# Nanobody recognition of an Apibacter DUF1508 protein

The target is a DUF1508 domain-containing protein from Apibacter.

Target sequence: MFEIFKDKEGAFFFRLKEKNGQIILESDGYTQKTNCQKGISSVKRNSKNEDRFEVKQASNKKWMFSLKSGNGQLVGTSSYFDSETDAKNGVRTVMKTAPVSETVDLSK

Starting nanobody, numbered sequentially along the chain: QLQLVESGGGLVQAGGSLRLSCTASGSTFRMGWFRQGPGKEREFVAVISVNSGRTYYVDSVKGRFTISRDNAKNTLYLQMNSLKSEDTAVYYCAARLFGDPDLRYWGKGTRVTVSS

The predicted pose of the binder on its target:
């Protein structure tokens, strides 16, 4: 399930939650809600292609993944994982869940 | 628990420049600068997403202030140019972690005074 939320500075974000409530993907901030909504649509489209994900080790030695659009624009970022295997499993989870997830707008 | 330590505040003449620093004790997802002027509420100044580098600024500082980050040092910067008396404030570093709904970790602040 995607959730749209607004922080105290007025920026809009989306996050993808699993059924257990765990957040597996989060956007950067958007100044406009419509761009945040377009970001969700971009995740749904691009998450169908495993090549749009990049799994990498961050500077803190933990693992993460990012999802990019076909033009290379960052559309979502994962949390940190203890292993490359856990990050790759996270990618597969996003691929399965994002295209079919509903959106709840919590910013209202 | 994440700790944030600001430095670099001081007295500067109007039109001058100053660079603030904030070192985080651990990994962060978003970091930003806020300020509180005399008799005013704390206001947003600038924010950066750690992974993308995407930035946002309050309108009153656009073109004058630049937020940046050294990811290897877990250090946030605010380059303040063309300073005005209205920029006089205590400047706070703030951060959130992945999954936090808002910026929830705050430093103690560093004072900036812009004299005429």

All structures and outcomes here come from a prediction model, not from measurement, and real binding may differ.

## 1. R96F

The first step replaces binder Arg96 with phenylalanine. The starting design, the initial reference, has no reliable placement on the target, so the arginine has no assignable partner. Predicted affinity declines from the reference. The variant cannot be placed either, so contacts offer no explanation, and Arg96 stays.

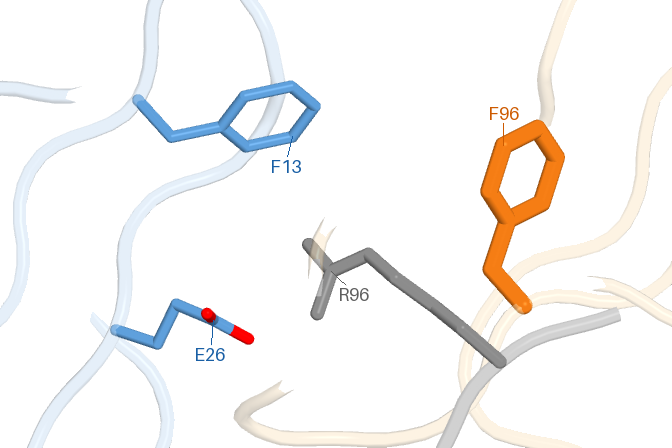
R96F near target Phe13 and Glu26, with the old side chain gray, the new one orange and target residues blue. Dashes in these pictures mark polar contacts in a single prediction; the text counts only contacts that most of the models share.

## 2. S27E

Binder Ser27, also without a known partner, becomes glutamate. According to the model, S27E likely enhances binding. The complex now takes a definite arrangement, with Glu27 against target Asn60 and Tyr80. The longer side chain probably reaches loops that serine cannot. This variant becomes the reference.

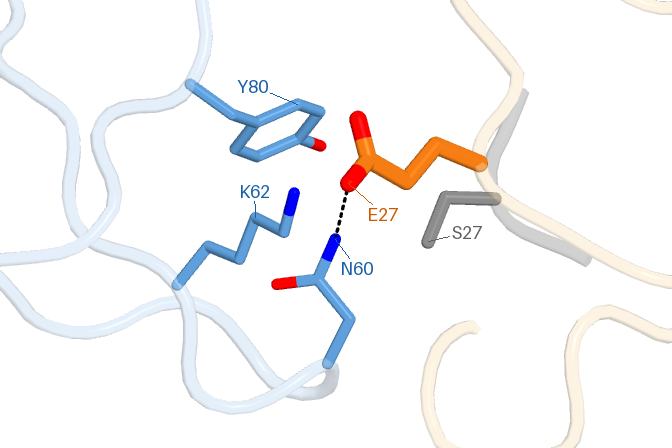
S27E with target Asn60, Lys62 and Tyr80.

## 3. R96Y

Tyrosine replaces binder Arg96, which now forms a salt bridge with target Glu26. The substitution is predicted to destabilize the complex. The binding mode becomes uncertain again. Both aromatic replacements remove a positive charge, which suggests that this acidic strand position prefers a cationic partner. Arg96 is retained.

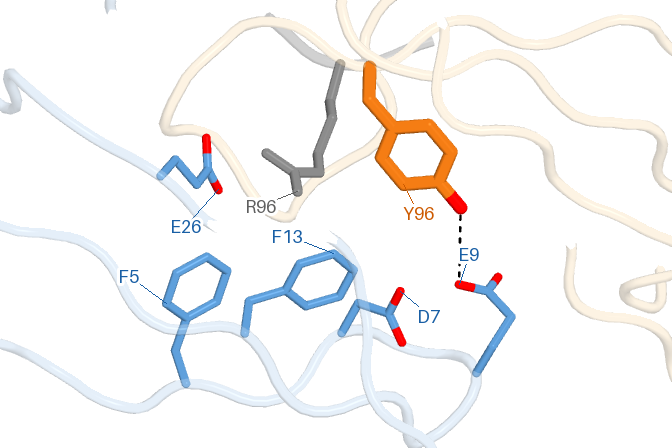
R96Y with target Phe5, Asp7, Glu9, Phe13 and Glu26.

## 4. D102T

Binder Asp102 lies against target Asp7 and Lys8 and hydrogen-bonds to the Lys8 backbone. With threonine in its place, computed affinity falls below the reference. No dependable complex emerges. Aspartate, which stays, may accept the backbone hydrogen bond better than a branched, neutral residue does.

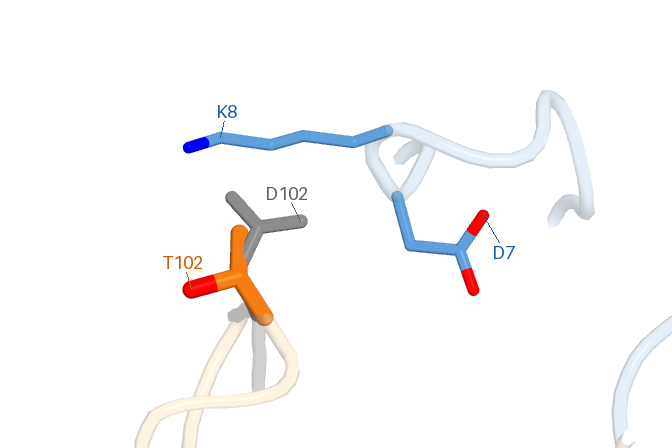
D102T with target Asp7 and Lys8.

## 5. F98V

Valine replaces binder Phe98, whose contacts span target Ile23, Ile24, Leu25, Glu26, Ser78 and Ser79. The model indicates that binding is likely much diminished. It no longer settles on an orientation for the nanobody. Valine is hydrophobic but presumably too small to cover this patch, and Phe98 is kept.

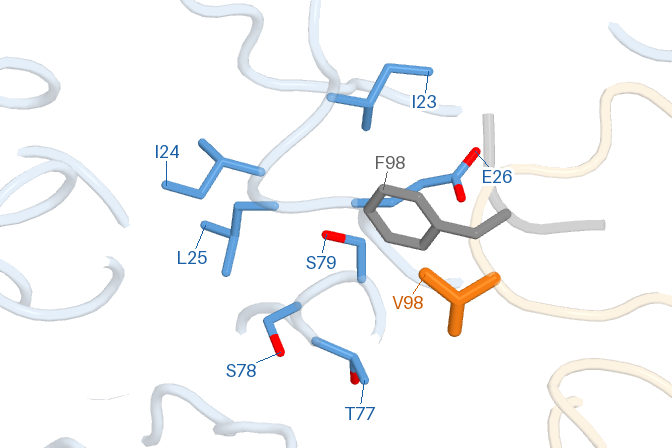
F98V with target Ile23 to Glu26 and Thr77 to Ser79.

## 6. S49N

Binder Ser49, hydrogen-bonded to target Asp28, becomes asparagine. The predicted outcome is a greatly stabilized complex, and S27E+S49N becomes the reference.

Asn49 rests on target Asp28 and hydrogen-bonds to the backbone of neighboring Gly29. Binder Tyr56 also gains a bond to that backbone, and binder Glu27 bonds to both the side chain and backbone of target Ser59, although binder Gly99 loses its backbone bond to target Arg15. The longer amide may seat the nanobody so that several polar groups align at once.

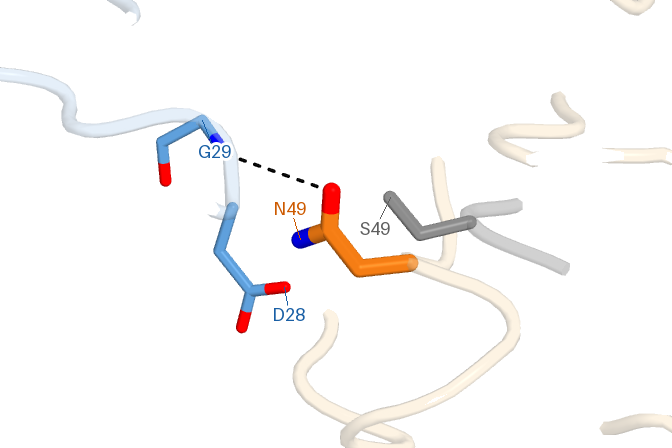
S49N with target Asp28 and Gly29.

## 7. Y56I

Isoleucine replaces binder Tyr56, which bonds to the target Gly29 backbone and touches Thr31. Expected affinity drops. Ile56 still meets target Thr31 but has no hydroxyl for the bond, the likely cost. Binder Asn49 gains a bond to target Asp28, while binder Glu27 and Arg96 lose the target's Ser59 backbone and Phe13, respectively. Tyr56 remains.

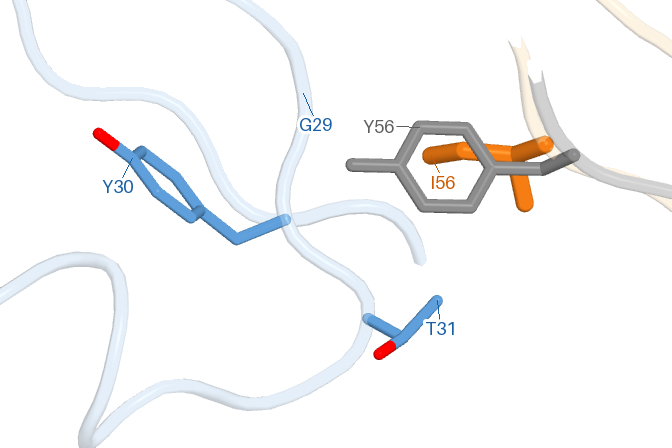
Y56I with target Gly29, Tyr30 and Thr31.

## 8. N49G

Binder Asn49, the partner of target Asp28 and Gly29, is reduced to glycine. By the model's account, this likely weakens binding. Gly49 only grazes Asp28, and its bond to Gly29 is gone. Target Asp28 gains a salt bridge with binder Arg30 and contact with binder Ser52, apparently too little to replace the amide. Asn49 stays.

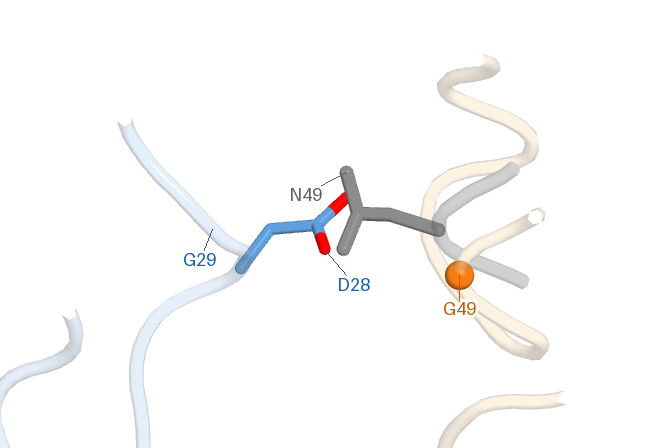
N49G with target Asp28 and Gly29.

## 9. S52L

Leucine replaces binder Ser52, which hydrogen-bonds to target Asp28 and touches Leu74. The modelled complex is strongly destabilized, so the reference stands.

Leu52 contacts target Asp28, Leu74 and Thr77, and new contacts appear elsewhere, but the serine's hydrogen bond is lost. Binder Glu27 also gives up the target Ser59 backbone, and binder Arg96 leaves target Phe13. Nonpolar bulk beside a carboxylate probably costs more than the added packing returns.

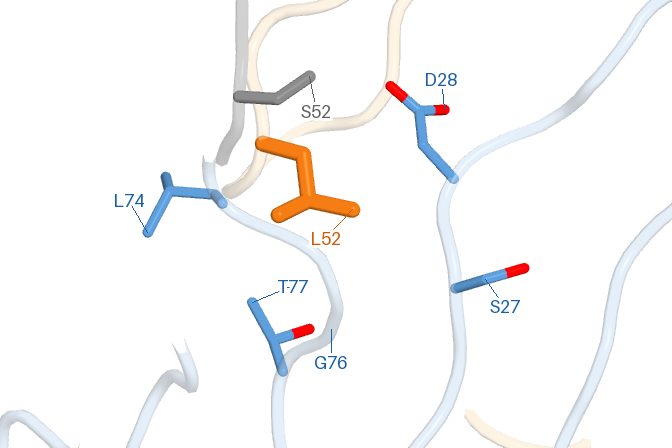
S52L with target Asp28, Leu74 and Thr77.

## 10. L103R

Binder Leu103, in marginal contact with target Glu9, becomes arginine. Predicted affinity falls far below the reference. Arg103 finds no consistent partner, and binder Asp102 loses its hold on target Asp7 and the Lys8 backbone. Binder Pro101 now meets target Phe5, and binder Arg104 pairs with target Glu9. Leucine, which is kept, may therefore matter by shaping its own loop.

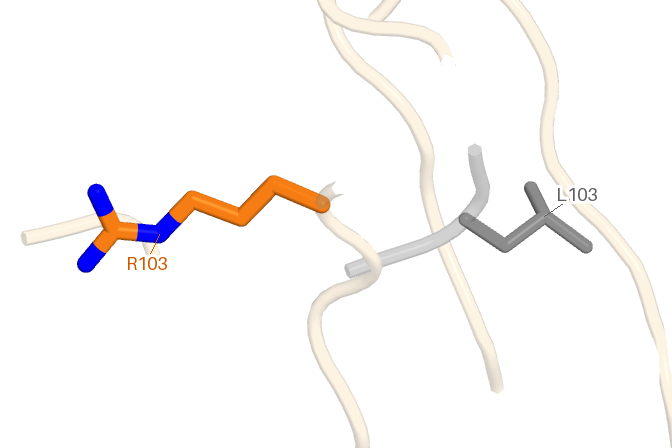
L103R, with the previous binder superimposed on the new pose and no target residue near enough to draw.

## 11. S52A

Alanine removes the hydroxyl of binder Ser52, the residue bonded to target Asp28 and adjoining Leu74. The model suggests that binding likely diminishes. Ala52 scarcely reaches either residue. Loss of the hydrogen bond would account for both variants here, with leucine's bulk adding a further penalty. Serine is retained.

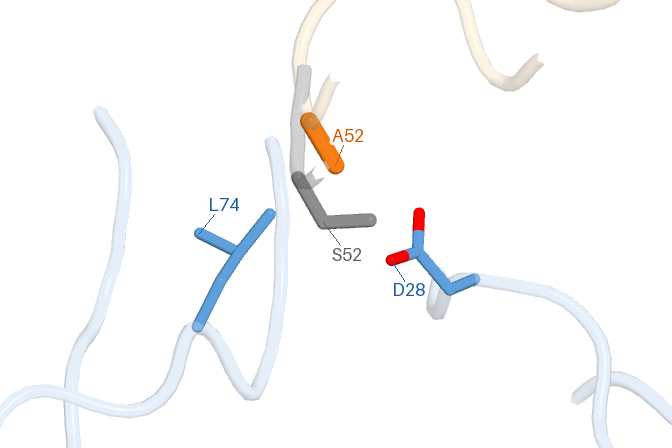
S52A with target Asp28 and Leu74.

## 12. N51F

Phenylalanine replaces binder Asn51, which only brushes target Met64, Leu74 and Thr77. The computed outcome is a less stable complex. The ring does settle against target Met64 and Thr77, so the contacts do not explain the decline. Asn51 stays.

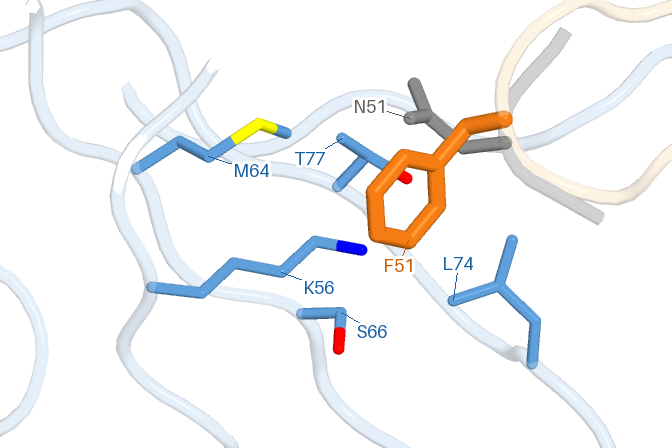
N51F with target Met64, Leu74 and Thr77.

## 13. F98N

Binder Phe98, covering the target patch around Leu25 and Ser78, becomes asparagine. Expected affinity declines steeply. The nanobody again lacks a reliable placement. Since smaller polar and nonpolar residues fare alike, the patch seems to need a broad hydrophobic face, and the ring is kept.

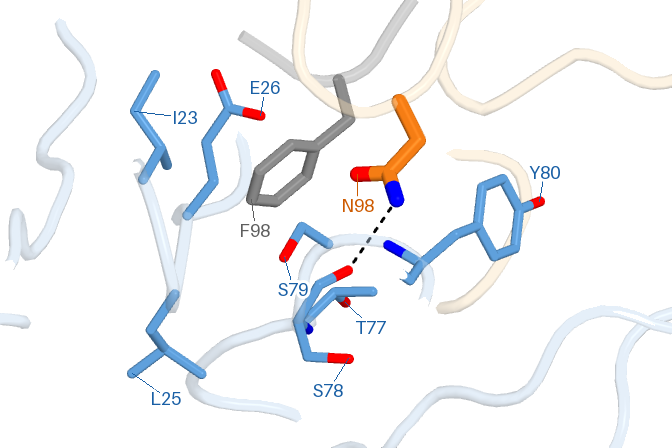
F98N with target Ile23, Leu25, Glu26, Ser78 and Ser79.

## 14. N49K

Lysine replaces binder Asn49, which rests on target Asp28 and bonds to the Gly29 backbone. In the model, binding is likely much weaker. No well-defined complex forms, despite the prospect of pairing opposite charges. Lysine may be too long for the space the amide occupies. The reference is unchanged.

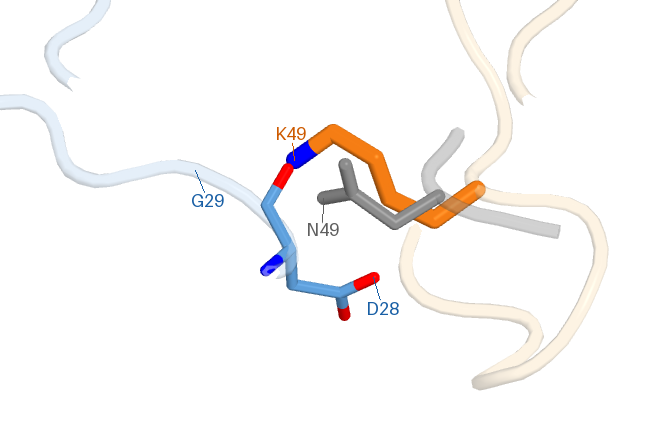
N49K with target Asp28 and Gly29.

## 15. P101I

Binder Pro101, in slight contact with target Phe5 and Asp7, becomes isoleucine. The substitution is predicted to stabilize the complex and joins the reference.

Ile101 lies against target Phe5. Binder Arg30 gains a salt bridge to target Asp7, binder Gly99 recovers its backbone bond to target Arg15, and binder Asp102 no longer crowds the like-charged Asp7. Better hydrophobic contact and release from proline's backbone constraint may both contribute.

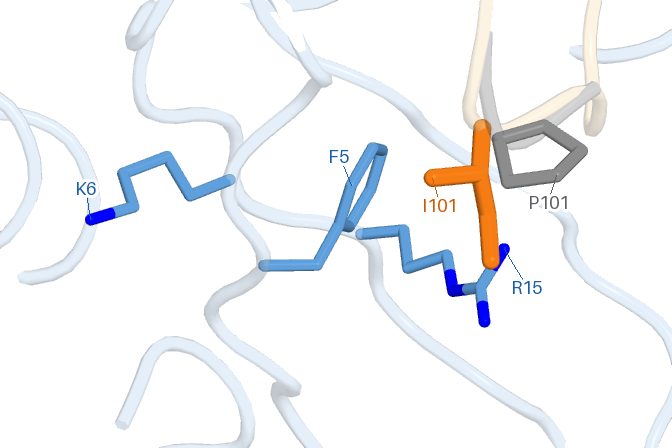
P101I with target Phe5, Lys6 and Arg15.

## 16. N49K

Lysine again replaces binder Asn49, still the partner of target Asp28 and Gly29, now with Ile101 present. Computed affinity is far lower than the reference, and asparagine stays.

Lys49 forms a salt bridge with target Asp28 and bonds to the backbone of Ser27 instead of Gly29. Binder Glu27, Arg30 and Arg96 lose their respective contacts with target Tyr80, Asp7 and Phe13, and Arg96 approaches the like-charged target Arg15. Accommodating the long side chain appears to disturb more than one salt bridge can repay.

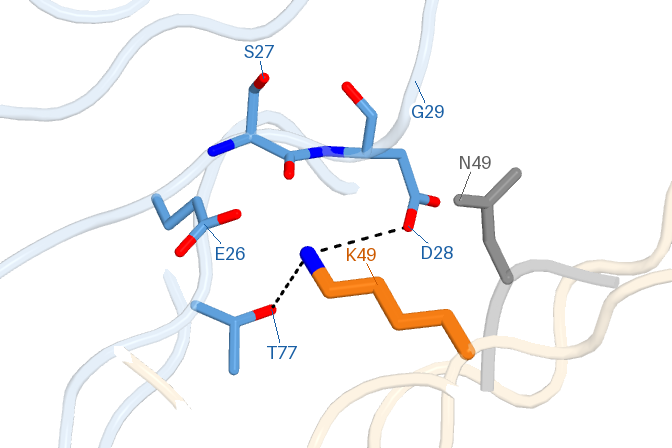
N49K with target Glu26 to Gly29 and Thr77.

## 17. D100T

Threonine replaces binder Asp100, which hardly touches target Phe5 and Glu26. The model points to a large loss of binding. Thr100 is similarly peripheral, but binder Arg30 loses its salt bridge to target Asp7, and binder Asn49 its bond to target Gly29. Aspartate, which is retained, may support the loop's conformation, though its direct contacts do not establish this.

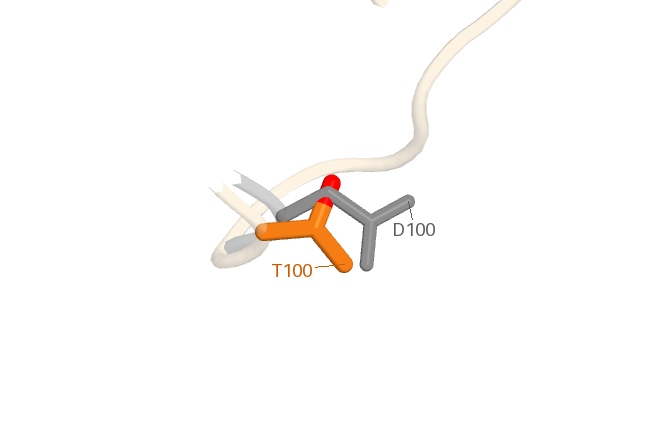
D100T, with no target residue near enough to draw.

## The resulting design

The best design is S27E+S49N+P101I, which has a confidently modelled interface and is predicted to bind far better than the start.

Final sequence: QLQLVESGGGLVQAGGSLRLSCTASGETFRMGWFRQGPGKEREFVAVINVNSGRTYYVDSVKGRFTISRDNAKNTLYLQMNSLKSEDTAVYYCAARLFGDIDLRYWGKGTRVTVSS

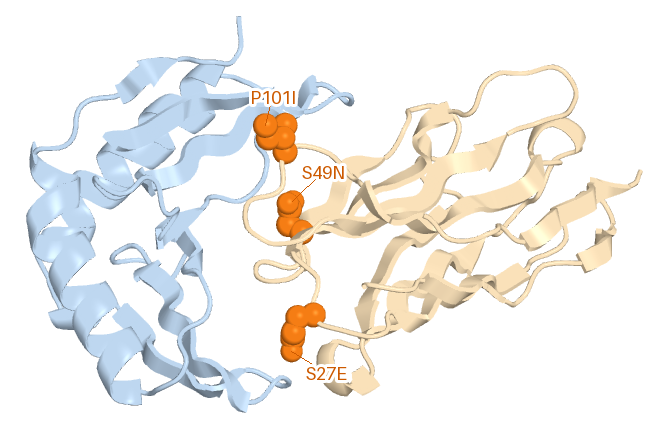
The whole final complex, with the target pale blue, the binder pale orange and side chains that differ from the start as orange spheres.

## What the target wants

The predictions favor a large aromatic residue at binder position 98, covering target Ile23, Leu25, Glu26, Ser78 and Ser79. In the same binder loop, they favor arginine at 96 for target Glu26, isoleucine at 101 for target Phe5, and aspartate at 102 for the target Lys8 backbone.

At the target's Asp28 and Gly29 loop, they prefer hydrogen-bonding groups of suitable reach: binder Asn49, Ser52 and Tyr56. Glutamate at binder position 27 adds an anchor at target Ser59, Asn60 and Tyr80.

On the binder, they disfavor smaller residues at 98, aromatics at 96, phenylalanine at 51, lysine or glycine at 49, and loss of the hydroxyl at 52 or 56. They also favor keeping Asp100 and Leu103, which contact the target very little but may hold their neighbors in place.